# Fitting a helical minibinder to an Arf-GAP domain

How can a binder cover exposed hydrophobic side chains while satisfying the charges right beside them? That is the problem at this site on an Arf-GAP domain-containing protein, where valine and phenylalanine lie among arginine, lysine and aspartate.

The target sequence: MSDYKQLLLEIQKRPGNRLCFDCSAPNPQWASVSYGIFICLNCSGVHRSFGVHISFVRSISMDKWFDDQIKKMDFGGNEKAKEFFEAQPDYSSNMTTHQKYHSRFATAYRQKVG

The starting minibinder, 84 residues long: MSEEQEKIIEETKKEFDKLVEEAKKAKKELGKESFELAAAMIMAKGEDIYFEMAEKYPEDKEFRDRLMELLVKAEKRILKLKKQ

Computed backbone of the complex, before any changes:
């Protein structure tokens, strides 16, 4: 079995991944595999409340990971997700987290990552 | 999919049905904020069950996806209770 924690920490060194995707809190220790993004504890709780069909949350240090989940984080990253979301005509910085992740573009991005 | 894998899928479905029933009972007995906490705990149990069963065949993505579909269905039933 590969050392998925070490792989995730290496991916986390890339630009944008050291800050929570949703709130910019430093050194996020959680992830949403669905979007390939790194998020903080508080935002991970919000994501979990949406259900796994919207956002599948894992702890970098405490959870087990399948290889394909690691590949989604490797493919994605906070910088790539931000570029995609902010390019969308219906994106607004005033969106609530619930609105953002229930949007047309969040659905499209989950399919792109998946 | 093997006969053993199909037995695991069927047993997991039964476990998820029990979680949905637990959520229905909690909805009847608790106020809104207490129910939201209970629902979150029940959904977390579902995620734990998913991983326990999925890791029996960790390289079989089709098997893991079948289990994920069951989890998604169960969570949607629980989330629907929050809207009532």
């Amino acid at each position: 079995m590969s050392d998925y924690k070490q792989l995730l920490l290496e991916i986390q060194k890339r630009p944008g991944n050291r800050l929570c995707f949703d709130c910019s809190a430093p050194n996020p220790q959680w992830a949403s595999v669905s979007y390939g993004i790194f998020i903080c504890l508080n935002c991970s709780g919000v994501h979990r409340s949406f259900g796994v069909h919207i956002s599948f949350v894992r702890s970098i240090s405490m959870d087990k990971w399948f290889d394909d989940q690691i590949k989604k984080m490797d493919f994605g990253g906070n910088e790539k997700a931000k570029e995609f979301f902010e390019a969308q005509p219906d994106y607004s910085s005033n969106m609530t987290t619930h609105q953002k992740y229930h949007s047309r573009f969040a659905t499209a991005y989950r399919q792109k990552v998946g | 999919m093997s006969e053993e894998q199909e037995k695991i899928i069927e047993e997991t479905k039964k476990e998820f049905d029990k979680l949905v029933e637990e959520a229905k009972k909690a909805k009847k007995e608790l106020g809104k904020e207490s129910f939201e906490l209970a629902a979150a705990m029940i959904m977390a149990k579902g995620e734990d069950i998913y991983f326990e069963m999925a890791e029996k065949y960790p390289e079989d993505k089709e098997f893991r996806d079948r289990l994920m579909e069951l989890l998604v269905k169960a969570e949607k039933r629980i989330l629907k209770l929050k809207k009532q």

The binder's second and third helices face target loops carrying Val52, His53, Phe56 and Phe66. All structures and binding outcomes here are computed predictions, not measurements.

## E47Q/L79M

Binder Glu47, in helix 2, forms a salt bridge with target Arg48 and touches Val52, while binder Leu79, in helix 3, only grazes the site. What happens with glutamine and methionine in their places?

The candidate ranks far worse than the start. Gln47 hydrogen-bonds to target Arg48, and Met79 reaches target Phe50. The added packing probably cannot repay the lost charge pairing.

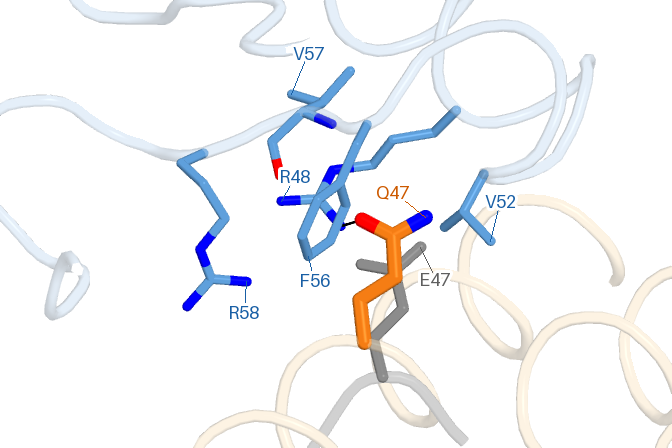
E47Q, with the old side chain gray, the new one orange, and target residues including Arg48 and Val52 blue. Throughout, dashed lines are the polar contacts of just the one model drawn; a bond that most other predictions lack is treated as absent in the text.

## A54K/L71I

Binder Ala54 rests against target Phe66, and binder Leu71 against target Val52. How do a long lysine and a beta-branched isoleucine fare there?

They score far below the start, and the binder has no reliable placement. Either could disturb a close hydrophobic fit.

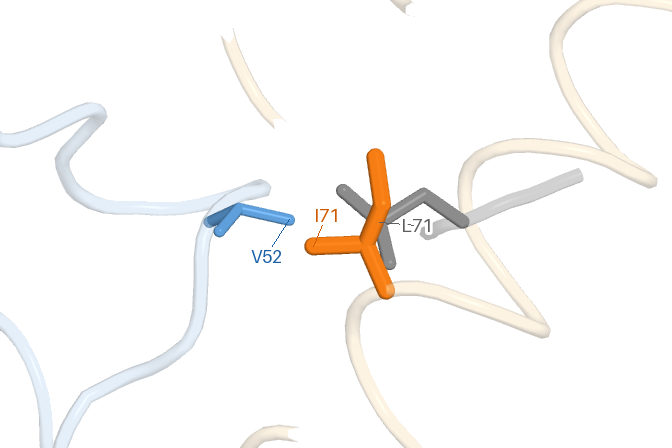
L71I beside target Val52.

## M1G/F51L

The binder's Met1 makes no lasting target contact, whereas its Phe51, in helix 2, lies against target Phe56, Arg58 and Phe66. What if they shrink to glycine and leucine?

Predicted binding is much weaker. Leu51 keeps only target Arg58, so losing the aromatic contacts is a plausible cause.

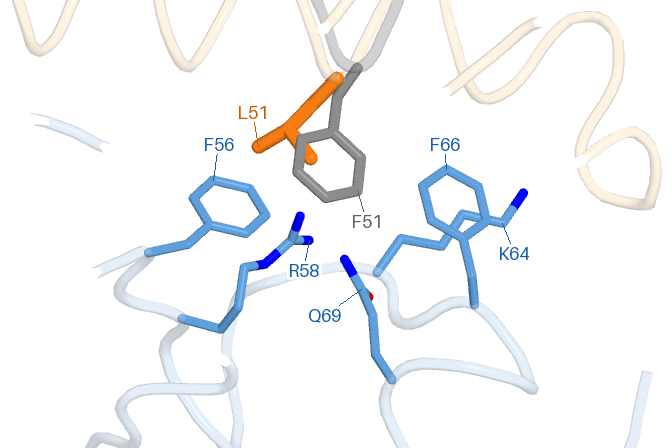
F51L among target Phe56, Arg58 and Phe66.

## E47L/F51Y

Leucine replaces binder Glu47, the partner of target Arg48, and tyrosine adds a hydroxyl to binder Phe51, next to target Arg58. How does the pair compare with the start?

It ranks far worse, with no dependable binding geometry. Removing the salt bridge may be responsible, though the hydroxyl could contribute.

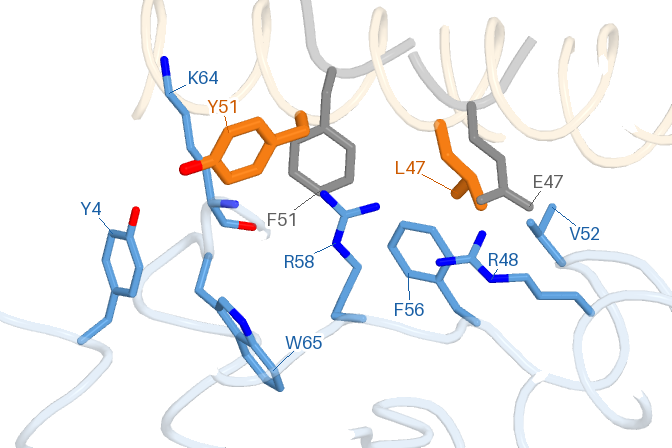
E47L/F51Y laid onto the earlier design's pose, near target Arg48, Phe56 and Arg58.

## K61F/E75M

In helix 3, binder Lys61 brushes target Asp68, and binder Glu75 hydrogen-bonds to the backbone of target Val52. What comes of making them phenylalanine and methionine?

The change is predicted to destabilize the complex greatly, leaving its arrangement uncertain. Methionine's inability to keep that hydrogen bond may be part of the reason.

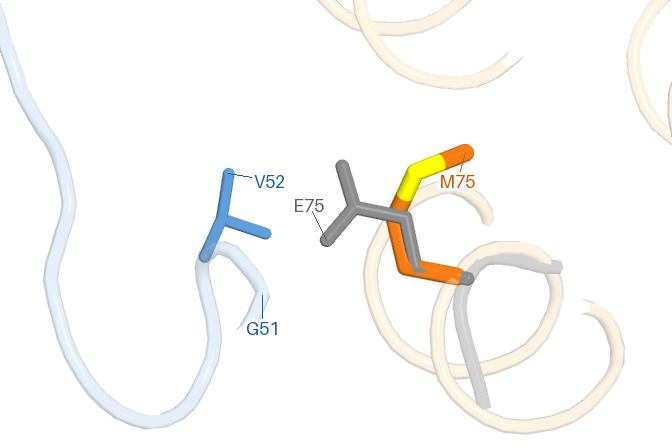
E75M superimposed on the earlier design's pose, beside target Gly51 and Val52.

## F51Q/Y57H

Glutamine replaces the binder's Phe51 ring against target Phe56, Arg58 and Phe66, and histidine replaces binder Tyr57, a loop residue off the interface. Which way does the ranking move?

This candidate ranks better and becomes the best design so far. Gln51 hydrogen-bonds to target Arg58 while still touching Phe66. Binder Tyr50 now covers target Phe56, although binder Glu55 loses its salt bridge to target Lys64. An amide probably suits this partly polar spot, but its effect is not separated from that of Y57H.

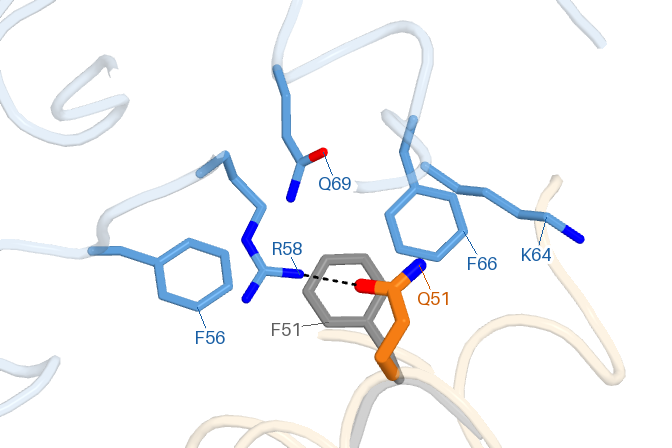
F51Q with target Phe56, Arg58, Lys64 and Phe66.

## E47K/K76S

With F51Q/Y57H carried forward, binder Glu47 pairs with target Arg48 and Arg58, and binder Lys76 leans on target His53. What do lysine at 47 and serine at 76 do?

They are expected to hurt badly. Lys47 hydrogen-bonds to the backbone of target Val57 but sits near Arg58, which likely repels it. Ser76 loses touch with the target.

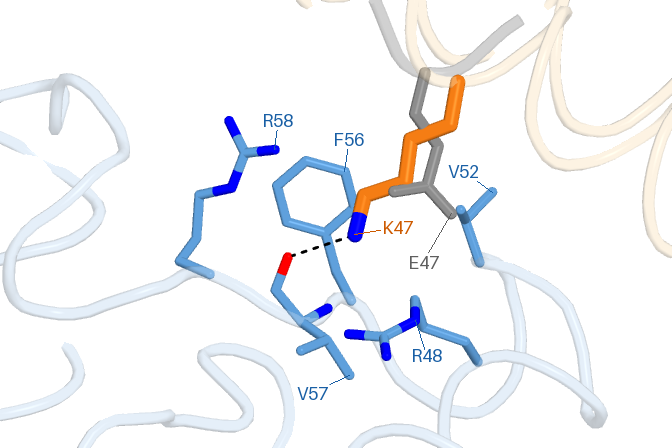
E47K near target Arg48, Val57 and Arg58.

## Q51G/L79K

Glycine removes the binder's Gln51 side chain from target Arg58 and Phe66, while lysine replaces its peripheral Leu79. How does this trade work out?

It scores far below the best design so far. Lys79 hydrogen-bonds to the backbone of target Phe50, but Gly51 hardly reaches the target. That loss, with glycine's low helix propensity, probably dominates.

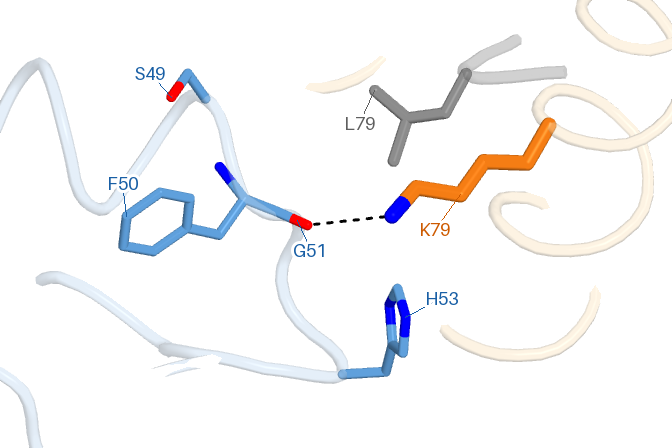
L79K beside target Ser49, Phe50, Gly51 and His53.

## K61P/K76E

Binder Lys61 now touches target Asp68, and binder Lys76 meets target His53. What follows when they become proline and glutamate?

The candidate is predicted to bind far more weakly. Neither new residue holds a target contact, suggesting that one or both lysines support the interface.

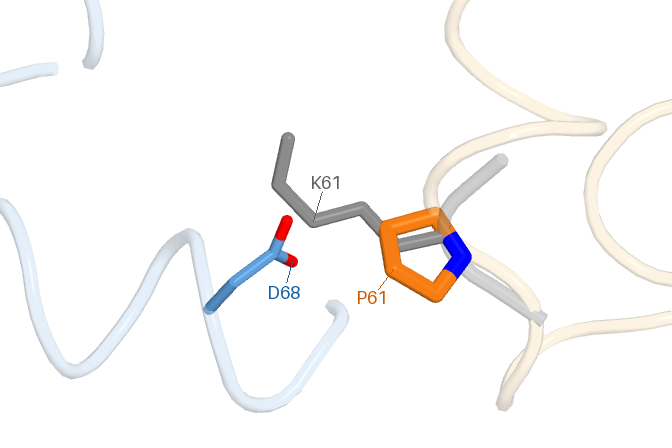
K61P near target Asp68.

## M68D/L79M

Binder Met68, in helix 3, covers target Val52 and Phe56, while binder Leu79 skims the edge. What is the effect of aspartate at 68 and methionine at 79?

The design ranks far worse, and no trustworthy complex emerges. Burying a carboxylate against hydrophobic side chains is the likely cost.

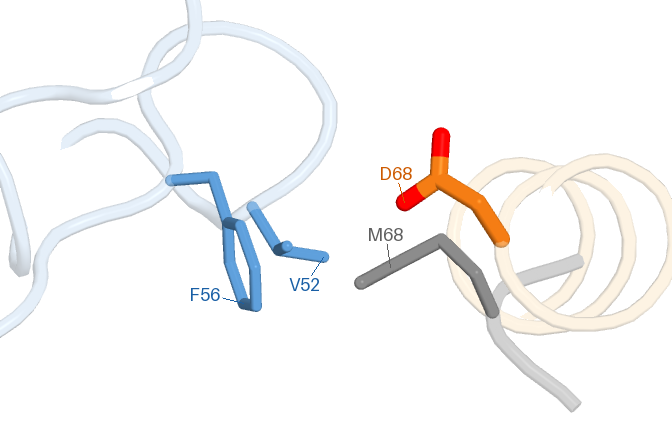
M68D facing target Val52 and Phe56.

## Q51D/E75N

The binder's Gln51 and Glu75 hydrogen-bond to target Arg58 and the Val52 backbone, respectively. How do the shorter aspartate and asparagine compare?

They score much lower. Asn75 keeps its contacts, and Asp51 forms a salt bridge with target Arg58 but also approaches target Asp63. Repulsion from that neighbor may outweigh the attraction.

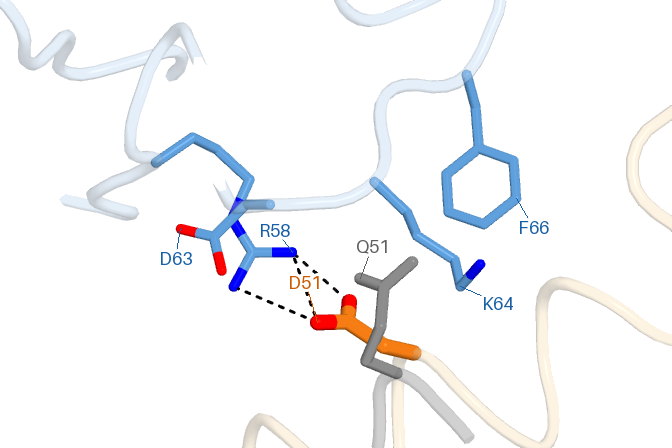
Q51D with target Arg58 and Asp63.

## A38L/E75Q

Binder Ala38, in helix 2, has no stable target contact, and binder Glu75 meets target Val52. Where do leucine at 38 and glutamine at 75 leave the design?

It scores above the best design so far, and both mutations are carried forward. Gln75 keeps the same contacts, Leu38 makes none, and binder Glu47 loses its bridge to target Arg58, so contacts do not explain the gain. A neutral amide may be cheaper to bury, or leucine may steady the binder's fold.

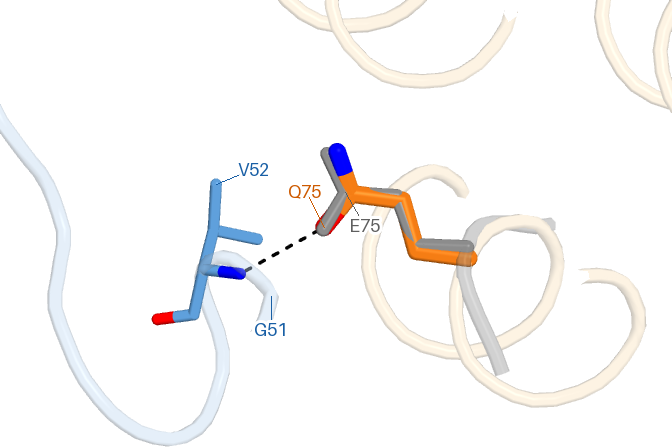
E75Q beside target Gly51 and Val52.

## Q51V/E55L

Binder Gln51 now hydrogen-bonds to target Arg58 and the Lys64 backbone and, like binder Glu55, touches target Phe66. What if valine takes position 51 and leucine 55?

The candidate ranks worse. Leu55 lies against target Lys64 and Phe66, but Val51 scarcely meets target Arg58. The missing hydrogen bonds probably account for the drop.

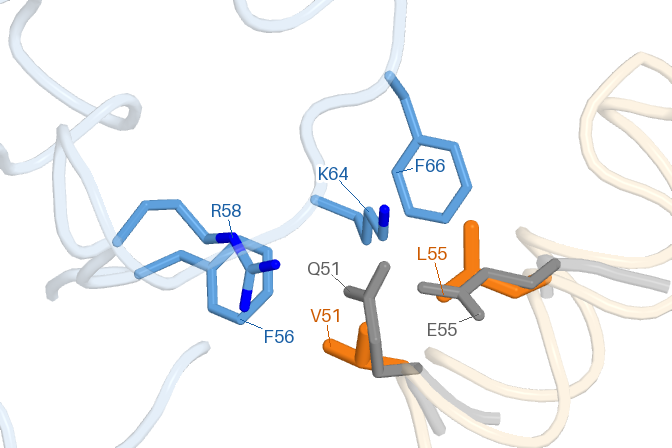
Q51V/E55L among target Arg58, Lys64 and Phe66.

## Q51W/A54I

The binder's Gln51 and Ala54 both adjoin target Phe66. How does the site respond to the bulkier tryptophan and isoleucine?

Binding is predicted to weaken sharply. Both still touch target Phe66, and Trp51 also lies against target Phe56 and Arg58. However, glutamine's hydrogen bonds vanish and binder Tyr50 and Glu55 lose their contacts, perhaps through crowding.

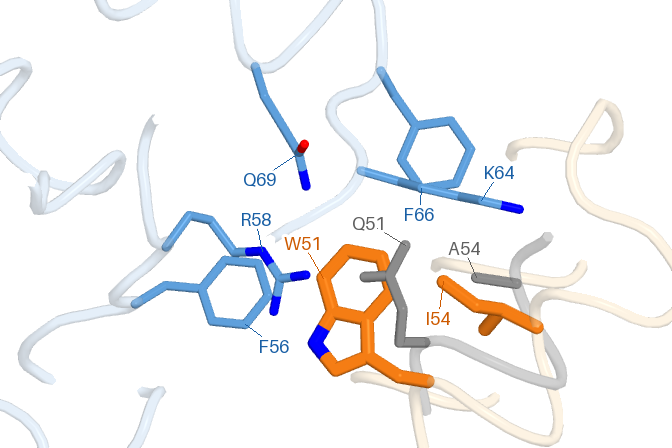
Q51W/A54I with target Phe56, Arg58 and Phe66.

## A54P/R64N

Binder Ala54 and Arg64 touch target Phe66, and the arginine also pairs with target Asp68. What do proline at 54 and asparagine at 64 bring?

The pair ranks far worse, with the binder's position unresolved. Proline may distort helix 2, and asparagine cannot form the salt bridge.

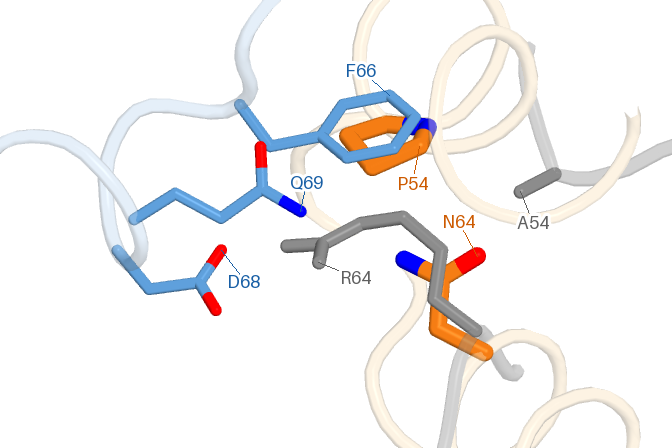
A54P/R64N laid onto the earlier design's pose, near target Phe66 and Asp68.

## K61D/L71Y

Aspartate replaces binder Lys61 beside target Asp68, and tyrosine replaces binder Leu71 on target Val52. Does this help or hurt?

It is expected to hurt greatly, and no clear binding mode appears. Like charges at one spot and an oversized ring at the other are both plausible causes.

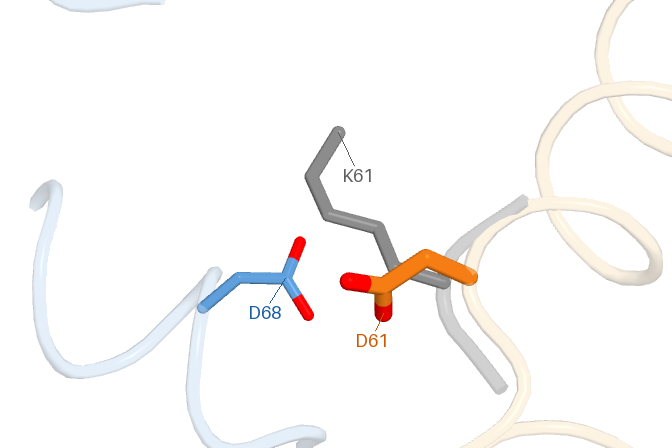
K61D superimposed on the earlier design's pose, beside target Asp68.

## R64P/V72F

Within helix 3, binder Arg64 engages target Phe66 and Asp68, and binder Val72 touches target His53. How do proline and phenylalanine perform instead?

They score far below the best design so far, without a credible docked structure. Proline removes the salt bridge and may kink the helix, obscuring any effect of the phenylalanine.

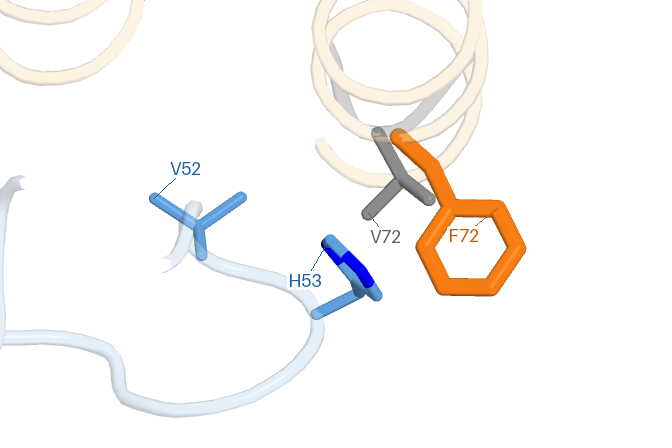
V72F laid onto the earlier design's pose, near target Val52 and His53.

## Q75E/K76E

Binder Gln75 contacts target Val52, and binder Lys76 rests on target His53. What happens when both become glutamate?

The mutations are predicted to destabilize the complex severely. Glu75 retains the backbone hydrogen bond, but Glu76 only brushes target His53. The lost packing or added negative charge may be responsible.

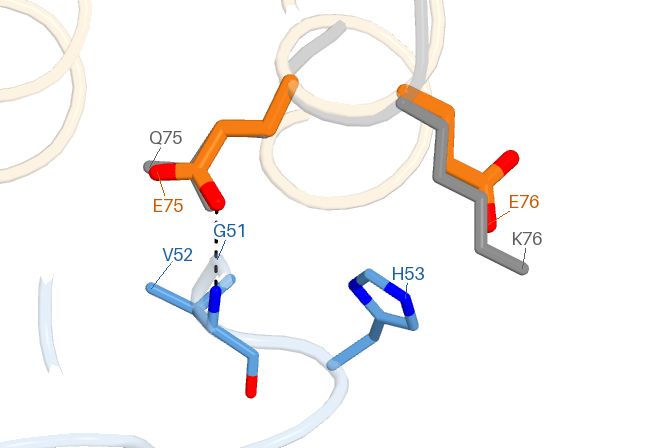
Q75E/K76E beside target Gly51, Val52 and His53.

## What this target wants

The best design overall carries A38L/F51Q/Y57H/E75Q and ranks far better than the start, with a confidently predicted interface.

Its sequence: MSEEQEKIIEETKKEFDKLVEEAKKAKKELGKESFELLAAMIMAKGEDIYQEMAEKHPEDKEFRDRLMELLVKAQKRILKLKKQ

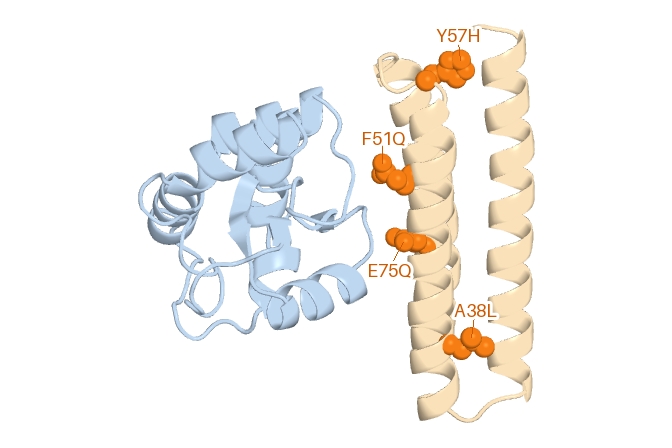
The final complex, with the target pale blue, the binder pale orange, and side chains that differ from the start as orange spheres.

On binder helix 2, the predictions favor glutamate at 47 to pair with target Arg48, and glutamine at 51 to hydrogen-bond with target Arg58 and the Lys64 backbone. Binder Tyr50 covers target Phe56, while the binder's small Ala54, with Glu55 and loop residue Pro58, fits around target Phe66.

On helix 3, they favor positive Lys61 and Arg64 near target Asp68, and hydrophobic Met68, Leu71 and Val72 across target Val52, His53 and Phe56. Neutral Gln75 meets the target's Val52 backbone, and binder Lys76 lies on target His53.

The predictions disfavor removing the negative charge at binder position 47, shrinking or enlarging the glutamine at 51, placing acids at 51, 61, 68 or 76, and putting proline in the contacting helices. New contacts at 79 do not make up for central losses. Because the mutations come in pairs, each single-position preference remains an inference.